# Reading a nanobody interface on a Cystobacterineae lipoprotein

The surface this nanobody covers belongs to a putative lipoprotein from Cystobacterineae. It spans a helix, the loop that follows it, and nearby stretches of helix, loop and strand, mixing hydrophobic and charged side chains.

Target sequence: MPTALSEPVRFPDSYDGSVRTEGAATRALAVAMNDFLPPGRSLKGENPPVARCLSRWETYDISILRATDDLFFIQFSPILARCGLDDSTIMDAGAEYAVDGQGRILAVH

Starting nanobody: QVQLVESGGALVQPGGSLRLSCAASGFTLSSVSMSWYRQAPGKEREWVAAITGVLRLTSYEDSVKGRFTISRDDARNTVYLQMNSLKPEDTAVYYCARQDYYGPGPYLYWGQGTQVTVSS

The two are predicted to dock like this:
């Protein structure tokens, strides 16, 4: 059971000025994220400091592009400086996912 | 269409080693996350190990850590599970699976499985 130390959350009176996103794009993002860095796993690699850096979502900028009603592209772009690593010493660790409107991964490169 | 064919299962003695293979085929297979699962008689299928595609990060179920190693060879479109220090508790049918956290259940593609039996 979680502790009872957190303050109660007060929800806003309105969502005016919010950024809106569509459910299909959000599903495509979720599918790509779960494949790229599976949740609930202790992910390890050959170079532990690099693996720790690359296994954190905070390391990445994420772009979502809707190409058609049934095709989304998601790009994960690592910013290694956010974990104190030199970008010049690491090969391209980013990824691009093509995901269809039903959440199926079509391609990754 | 995606197909997964497991092989390499055998009868081995406790303490022995075995390497399982999973041959995958499909439209576009580079860099997709893959997993191994196992199912012992009378038990539910349980996750054993996973390897991510792009970053090649790995994760293991606690009871196999240090004994099992997952790897992949994308040129051969194959995933491997190296199993060392095998125990009778590792007896199960082992399945290679495409890891899918969303979508309909059919997106969890399984092969027919390969039987591993650890017995003296």
């Amino acid at each position: 059971m979680p502790t009872a130390l957190s303050e109660p959350v007060r929800f806003p009176d309105s969502y005016d000025g919010s950024v809106r996103t569509e459910g299909a794009a959000t599903r495509a993002l979720a599918v790509a994220m779960n494949d790229f860095l599976p949740p609930g796993r202790s992910l390890k690699g050959e170079n532990p400091p690099v693996a720790r850096c690359l296994s954190r979502w905070e390391t990445y900028d994420i772009s979502i592009l809707r190409a058609t009603d049934d095709l989304f592209f998601i790009q994960f772009s690592p910013i290694l400086a956010r974990c104190g690593l030199d970008d010049s010493t690491i090969m391209d660790a980013g990824a691009e996912y093509a995901v269809d409107g039903q959440g199926r991964i079509l391609a990754v490169h | 269409q995606v197909q997964l064919v497991e092989s390499g299962g055998a009868l081995v003695q406790p303490g022995g080693s075995l390497r399982l293979s999973c041959a995958a085929s499909g439209f576009t297979l580079s860099s997709v996350s893959m997993s191994w699962y196992r199912q012992a008689p009378g038990k539910e299928r349980e996750w054993v190990a996973a390897i991510t595609g792009v970053l090649r990060l790995t994760s293991y179920e606690d009871s196999v850590k240090g004994r099992f190693t997952i790897s992949r060879d994308d040129a051969r479109n194959t995933v491997y599970l190296q199993m060392n220090s095998l125990k009778p508790e590792d007896t199960a049918v082992y399945y290679c699976a495409r890891q899918d956290y969303y979508g309909p259940g059919p997106y969890l593609y399984w092969g027919q499985g390969t039987q591993v039996t650890v017995s003296s």

Every verdict on binding comes from prediction, so structures and outcomes alike are computed rather than measured. Each step makes one mutation in the incumbent, the best nanobody so far. Numbering is sequential along each chain and follows no antibody scheme.

## Step 1

Q: The binder's Val54, in CDR2, rests against the target's Phe36 and Ala95. What does proline in place of Val54 do?

A: It is predicted to be damaging and is dropped. No reliable pose emerges; proline may distort the loop's backbone.

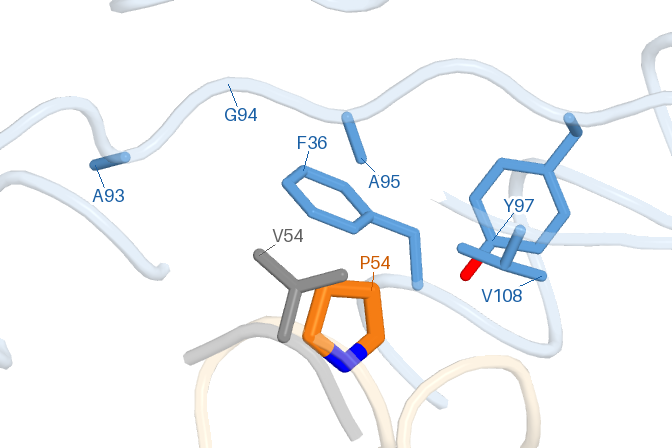
Proline (orange) in place of Val54 (gray), laid onto the earlier pose, with target residues including Phe36 and Ala95 in blue. These views use one predicted model apiece and draw its polar contacts as dashes; the discussion ignores those that don't recur across predictions.

## Step 2

Q: How does phenylalanine in place of Thr52 fare, where CDR2 meets the target's Pro38?

A: The prediction is severe damage, so threonine stays. The complex cannot be modelled confidently, perhaps because the ring lacks room.

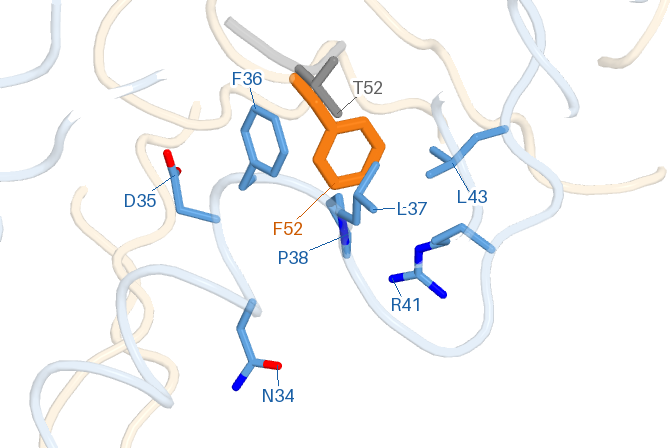
Phenylalanine in place of Thr52, overlaid on the earlier pose near target Pro38 and Leu43.

## Step 3

Q: Gln99 of CDR3 grazes the target's Asp35 and Arg41. What about arginine in place of Gln99?

A: This is predicted to be very damaging and is discarded. The pose is uncertain, but repulsion from the target's Arg41 could outweigh attraction to Asp35.

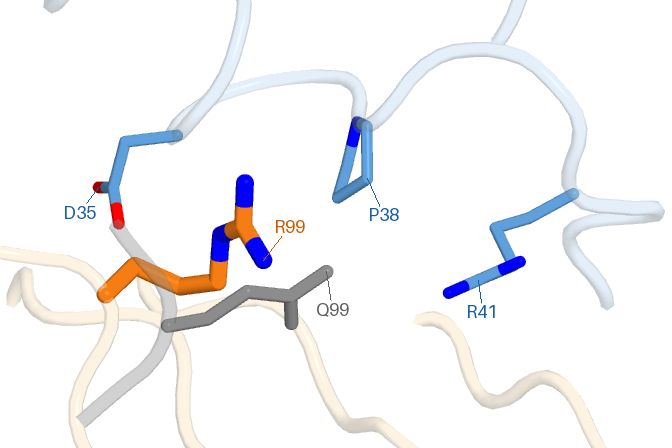
Arginine in place of Gln99, set on the earlier pose with target Asp35, Pro38 and Arg41.

## Step 4

Q: Val32 of CDR1 only brushes the target's Asp35 and Val108. What follows from arginine in place of Val32?

A: Predicted to be highly advantageous, this variant becomes the incumbent. Arg32 lies against the target's Asp35 and Ile105 and forms a salt bridge with Asp35, so reach and positive charge probably both help. Elsewhere, the binder's Thr52 gains contact with target Leu43, while its Arg98 loses a hydrogen bond to the backbone of target Ile105.

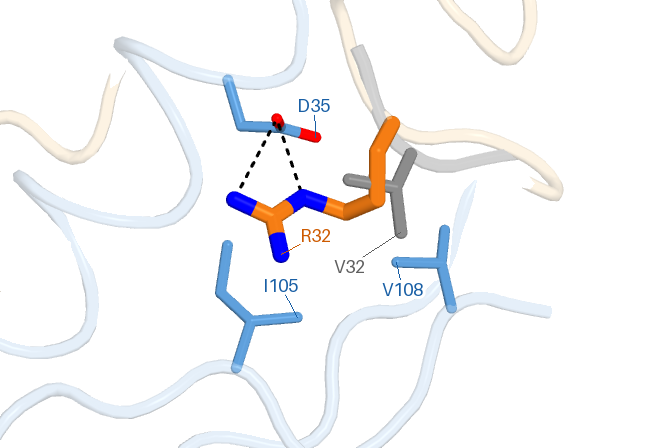
Arginine in place of Val32, with target Asp35, Ile105 and Val108.

## Step 5

Q: In this incumbent, Tyr102 of CDR3 scarcely reaches the target's Arg27. How does tryptophan in place of Tyr102 compare?

A: Tyrosine stays, as the mutation is predicted to be damaging. Tryptophan settles against the target's Arg104, a contact that does not explain the decline.

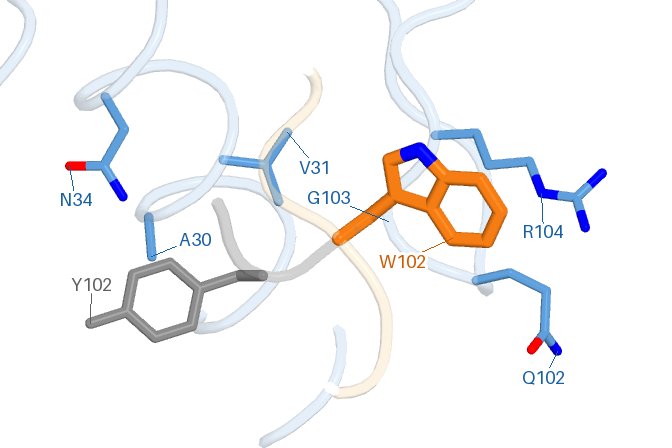
Tryptophan in place of Tyr102, with target Val31, Asn34 and Arg104.

## Step 6

Q: Ser33 of CDR1 contacts the target's Asp35, with hydrogen bonds involving each residue's backbone. What happens with phenylalanine in place of Ser33?

A: It is predicted to be tolerated, leaving the incumbent unchanged. The binder's backbone still bonds to target Asp35, and the ring reaches target Pro38 and Arg41. That packing may offset the lost bond to the target's backbone.

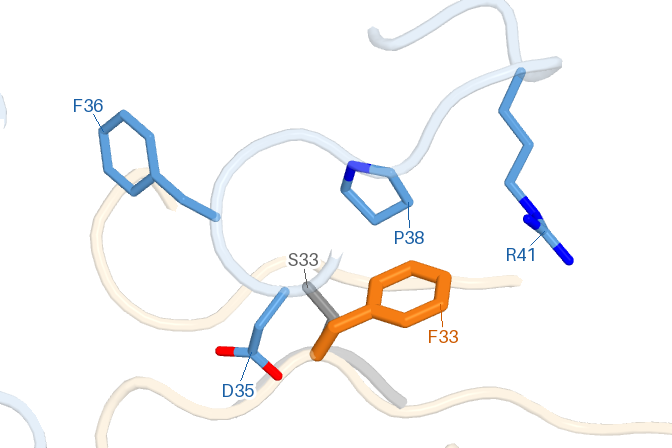
Phenylalanine in place of Ser33, with target Asp35, Pro38 and Arg41.

## Step 7

Q: The backbone of Gly103, in CDR3, hydrogen-bonds to the target's Arg27. What comes of glutamine in place of Gly103?

A: The computed effect is damaging, and glycine remains. Glutamine finds no lasting contact with the target, suggesting that the bond depends on a loop shape that glycine allows.

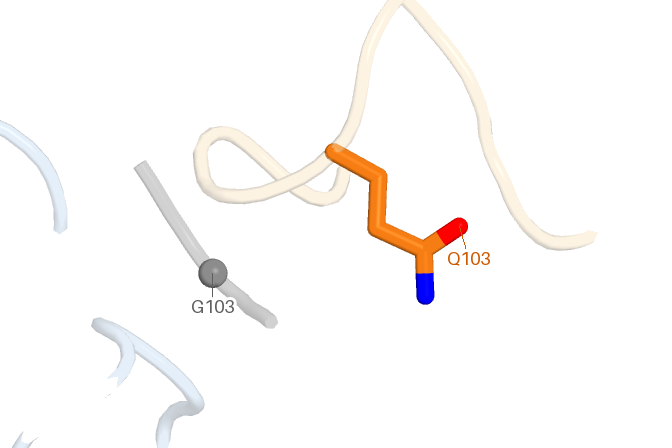
Glutamine in place of Gly103, with the old binder laid onto the new pose and no target residue close enough to draw.

## Step 8

Q: Ser31 of CDR1 sits against the target's Val108. What is the effect of glycine in place of Ser31?

A: The mutation is predicted to be advantageous and is carried forward. Gly31 only skims the target's Asp35, Tyr97 and Val108. These contacts do not explain the gain, though extra backbone freedom might.

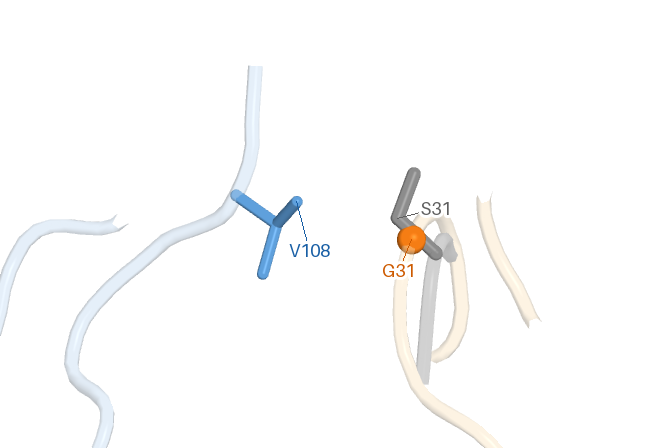
Glycine in place of Ser31, beside target Val108.

## Step 9

Q: Leu57 of CDR2 nestles among the target's Leu43, Lys44 and Ala51. How does aspartate in place of Leu57 fare?

A: It is predicted to be severely damaging, so leucine is retained. No dependable pose results. Despite the nearby lysine, burying a charge in this largely nonpolar patch is probably costly.

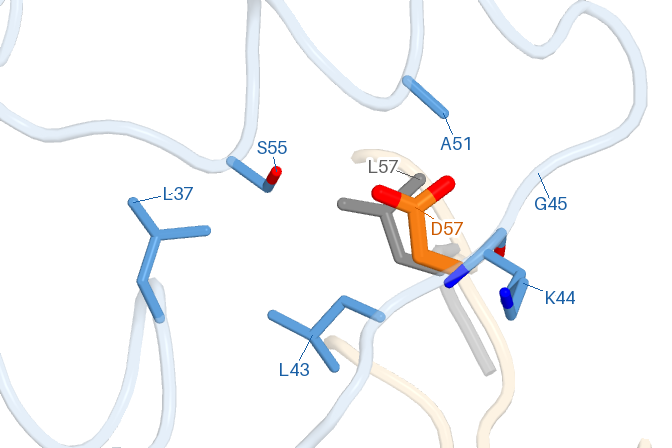
Aspartate in place of Leu57, overlaid on the earlier pose with target Leu43, Lys44 and Ala51.

## Step 10

Q: The binder's Arg32 pairs with the target's Asp35 and touches its Ile105. What does threonine in place of Arg32 do?

A: Arginine stays, because threonine is predicted to be damaging. The short side chain hardly reaches target Asp35 and Val108, and the missing salt bridge is a likely cause. The binder's Ser33 and Thr52 also lose their packing against target Asp35 and Leu43, respectively.

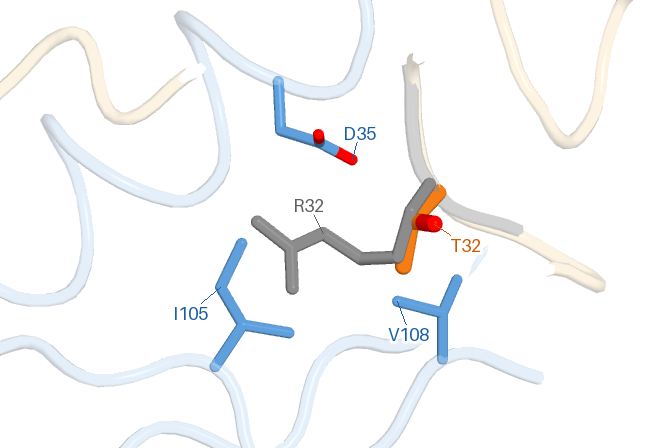
Threonine in place of Arg32, with target Asp35, Ile105 and Val108.

## Step 11

Q: At that same contact with target Asp35 and Ile105, what about tyrosine in place of Arg32?

A: This is predicted to be very damaging and is set aside. The binder's placement is doubtful. A rigid, neutral ring cannot form the salt bridge and may also crowd the site.

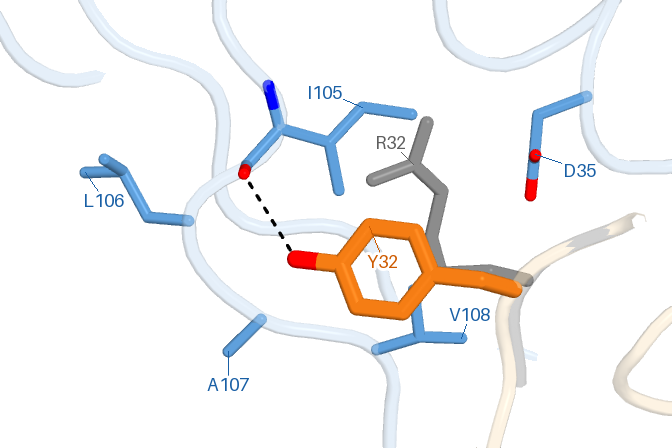
Tyrosine in place of Arg32, with target Asp35, Ile105 and Val108.

## Step 12

Q: The binder's Ser33 still touches and hydrogen-bonds to the target's Asp35. What follows from arginine in place of Ser33?

A: Heavy damage is predicted, and serine remains. There is no trustworthy pose to inspect. Since phenylalanine fits here, a positive charge near the target's Arg41 is a likelier problem than size alone.

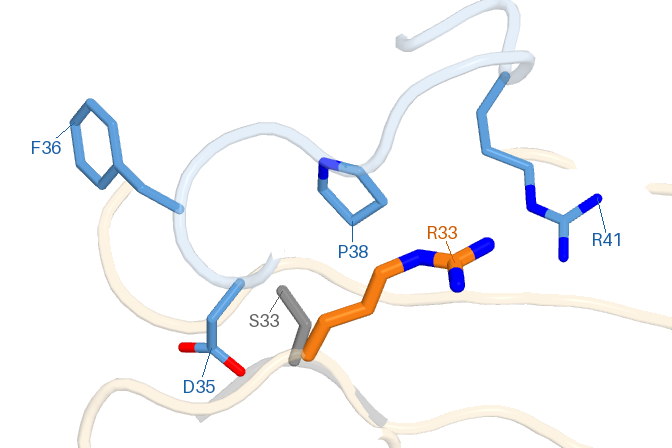
Arginine in place of Ser33, set on the earlier pose with target Asp35 and Arg41.

## Step 13

Q: The binder's Thr52 now contacts both Pro38 and Leu43 of the target. How does phenylalanine in place of Thr52 fare in this background?

A: Again it is predicted to be severely damaging and is dropped. The pose is unreliable, and the CDR1 mutations apparently make no room for the ring.

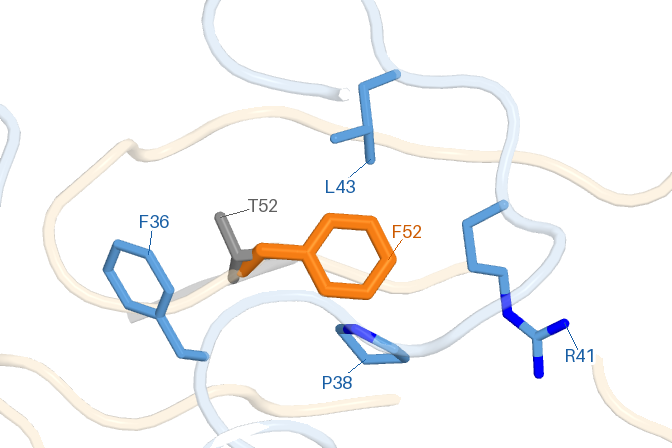
Phenylalanine in place of Thr52, with target Phe36, Pro38 and Leu43.

## Step 14

Q: Ala50 of CDR2 has no consistent contact with the target. What happens with valine in place of Ala50?

A: Valine is predicted to be advantageous and joins the incumbent. It lightly touches the target's Pro38, Arg41 and Leu43, so its extra methyl groups may fill a small gap beneath that loop.

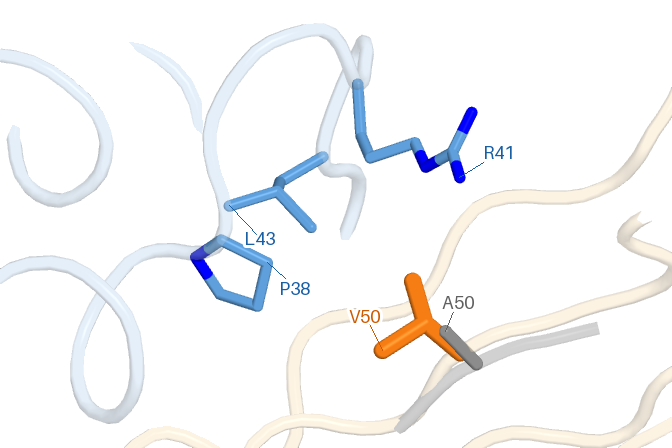
Valine in place of Ala50, with target Pro38, Arg41 and Leu43.

## Step 15

Q: Tyr101 of CDR3 leans on Val31 in a target helix. How does leucine in place of Tyr101 compare?

A: The swap is predicted to be tolerated, with no gain, so tyrosine stays. Leucine meets the same valine, suggesting that nonpolar surface suffices here.

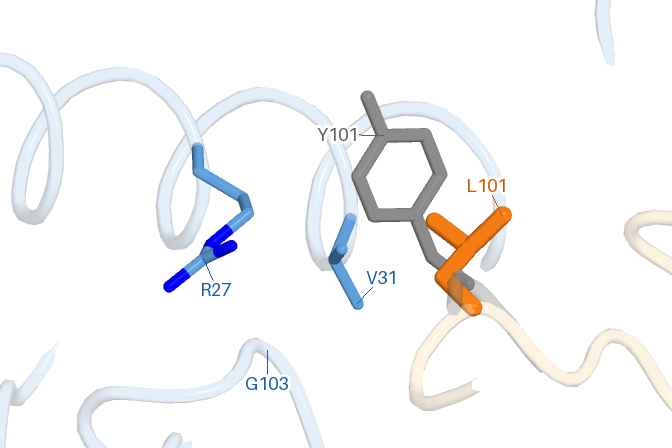
Leucine in place of Tyr101, with target Arg27, Val31 and Gly103.

## Step 16

Q: With the binder's Thr52 still against target Pro38 and Leu43, what does isoleucine in place of Thr52 do?

A: Predicted to be very damaging, it is not kept. No convincing pose appears. Isoleucine, like phenylalanine, is larger than threonine and lacks its hydroxyl, and either difference could matter.

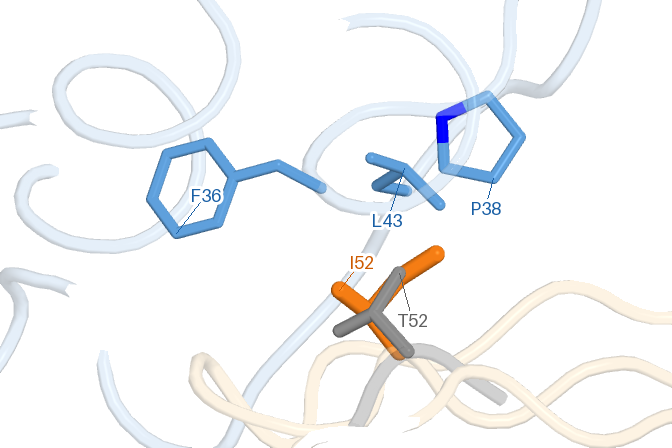
Isoleucine in place of Thr52, with target Phe36, Pro38 and Leu43.

## Step 17

Q: The binder's Tyr102 now rests on the target's Arg104. What comes of isoleucine in place of Tyr102?

A: The incumbent holds, with the mutation predicted to be neutral. Isoleucine keeps that contact, so an aromatic ring seems unnecessary.

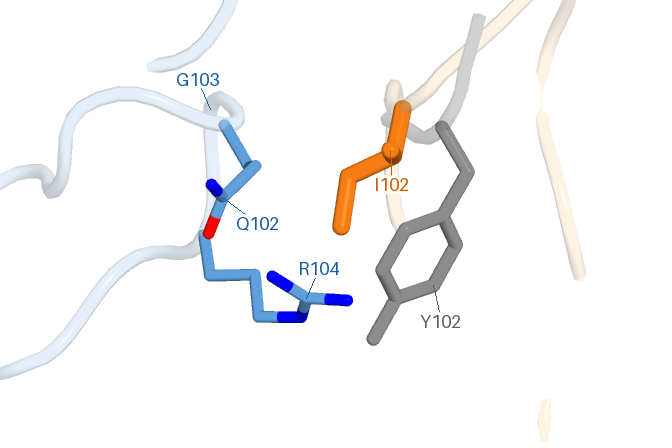
Isoleucine in place of Tyr102, with target Gln102, Gly103 and Arg104.

## Step 18

Q: The binder's Val54 still meets target Phe36 and Ala95. What about isoleucine in place of Val54?

A: It is predicted to be tolerated but is not adopted. Isoleucine keeps target Phe36 and trades Ala95 for Val108, which the binder's Arg32 now also contacts. One hydrophobic fit seems about as good as the other.

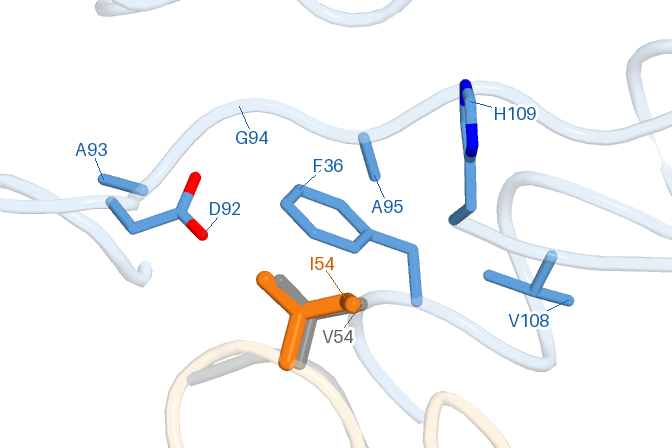
Isoleucine in place of Val54, with target Phe36, Ala95 and Val108.

## Step 19

Q: Thr58 of CDR2 shares a backbone-to-backbone hydrogen bond with the target's Lys44. What is the effect of lysine in place of Thr58?

A: Lysine is predicted to be tolerated, and the incumbent stands. The bond persists, probably because it needs neither side chain.

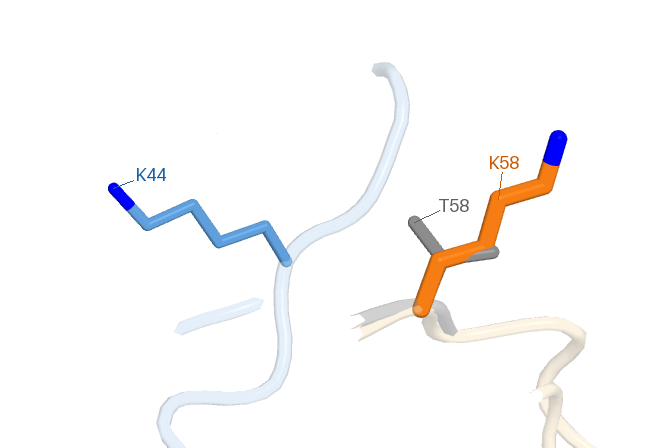
Lysine in place of Thr58, beside target Lys44.

## What the target asks of a binder

The best design carries glycine in place of Ser31, arginine in place of Val32 and valine in place of Ala50. It is predicted to be far better than the start, with a confidently modelled interface.

Final nanobody: QVQLVESGGALVQPGGSLRLSCAASGFTLSGRSMSWYRQAPGKEREWVAVITGVLRLTSYEDSVKGRFTISRDDARNTVYLQMNSLKPEDTAVYYCARQDYYGPGPYLYWGQGTQVTVSS

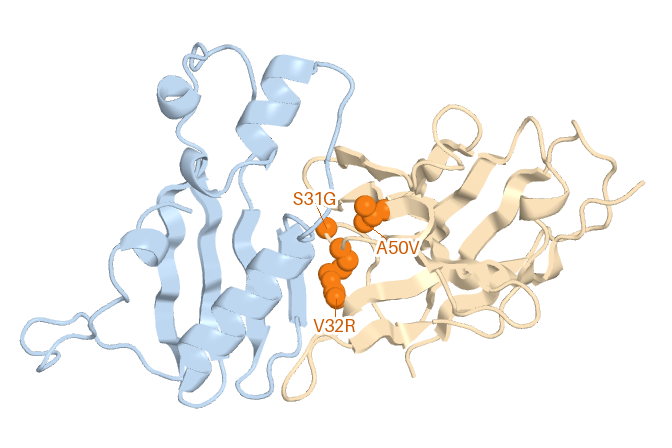
The whole final complex, with the target pale blue, the binder pale orange and side chains that differ from the start as orange spheres.

In CDR1, the predictions favor arginine at 32, pairing with the target's Asp35, flanked by glycine at 31 and a backbone hydrogen bond from 33, where serine or phenylalanine serves.

In CDR2, they favor valine at 50 and threonine at 52 beside the target's Pro38 and Leu43, valine or isoleucine at 54 against its Phe36, and leucine at 57 against its Leu43 and Ala51. Binder position 58 contributes through its backbone. The binder's Trp47, Leu55 and Ser59 also make contacts, though no step tests them. CDR3 accepts tyrosine or leucine at 101 and tyrosine or isoleucine at 102.

The predictions most strongly disfavor a binder with larger hydrophobic residues at 52, aspartate at 57, tyrosine at 32, or arginine at 33 or 99, both near the target's Arg41. They also count against threonine at 32, proline at 54, tryptophan at 102 and glutamine in place of Gly103.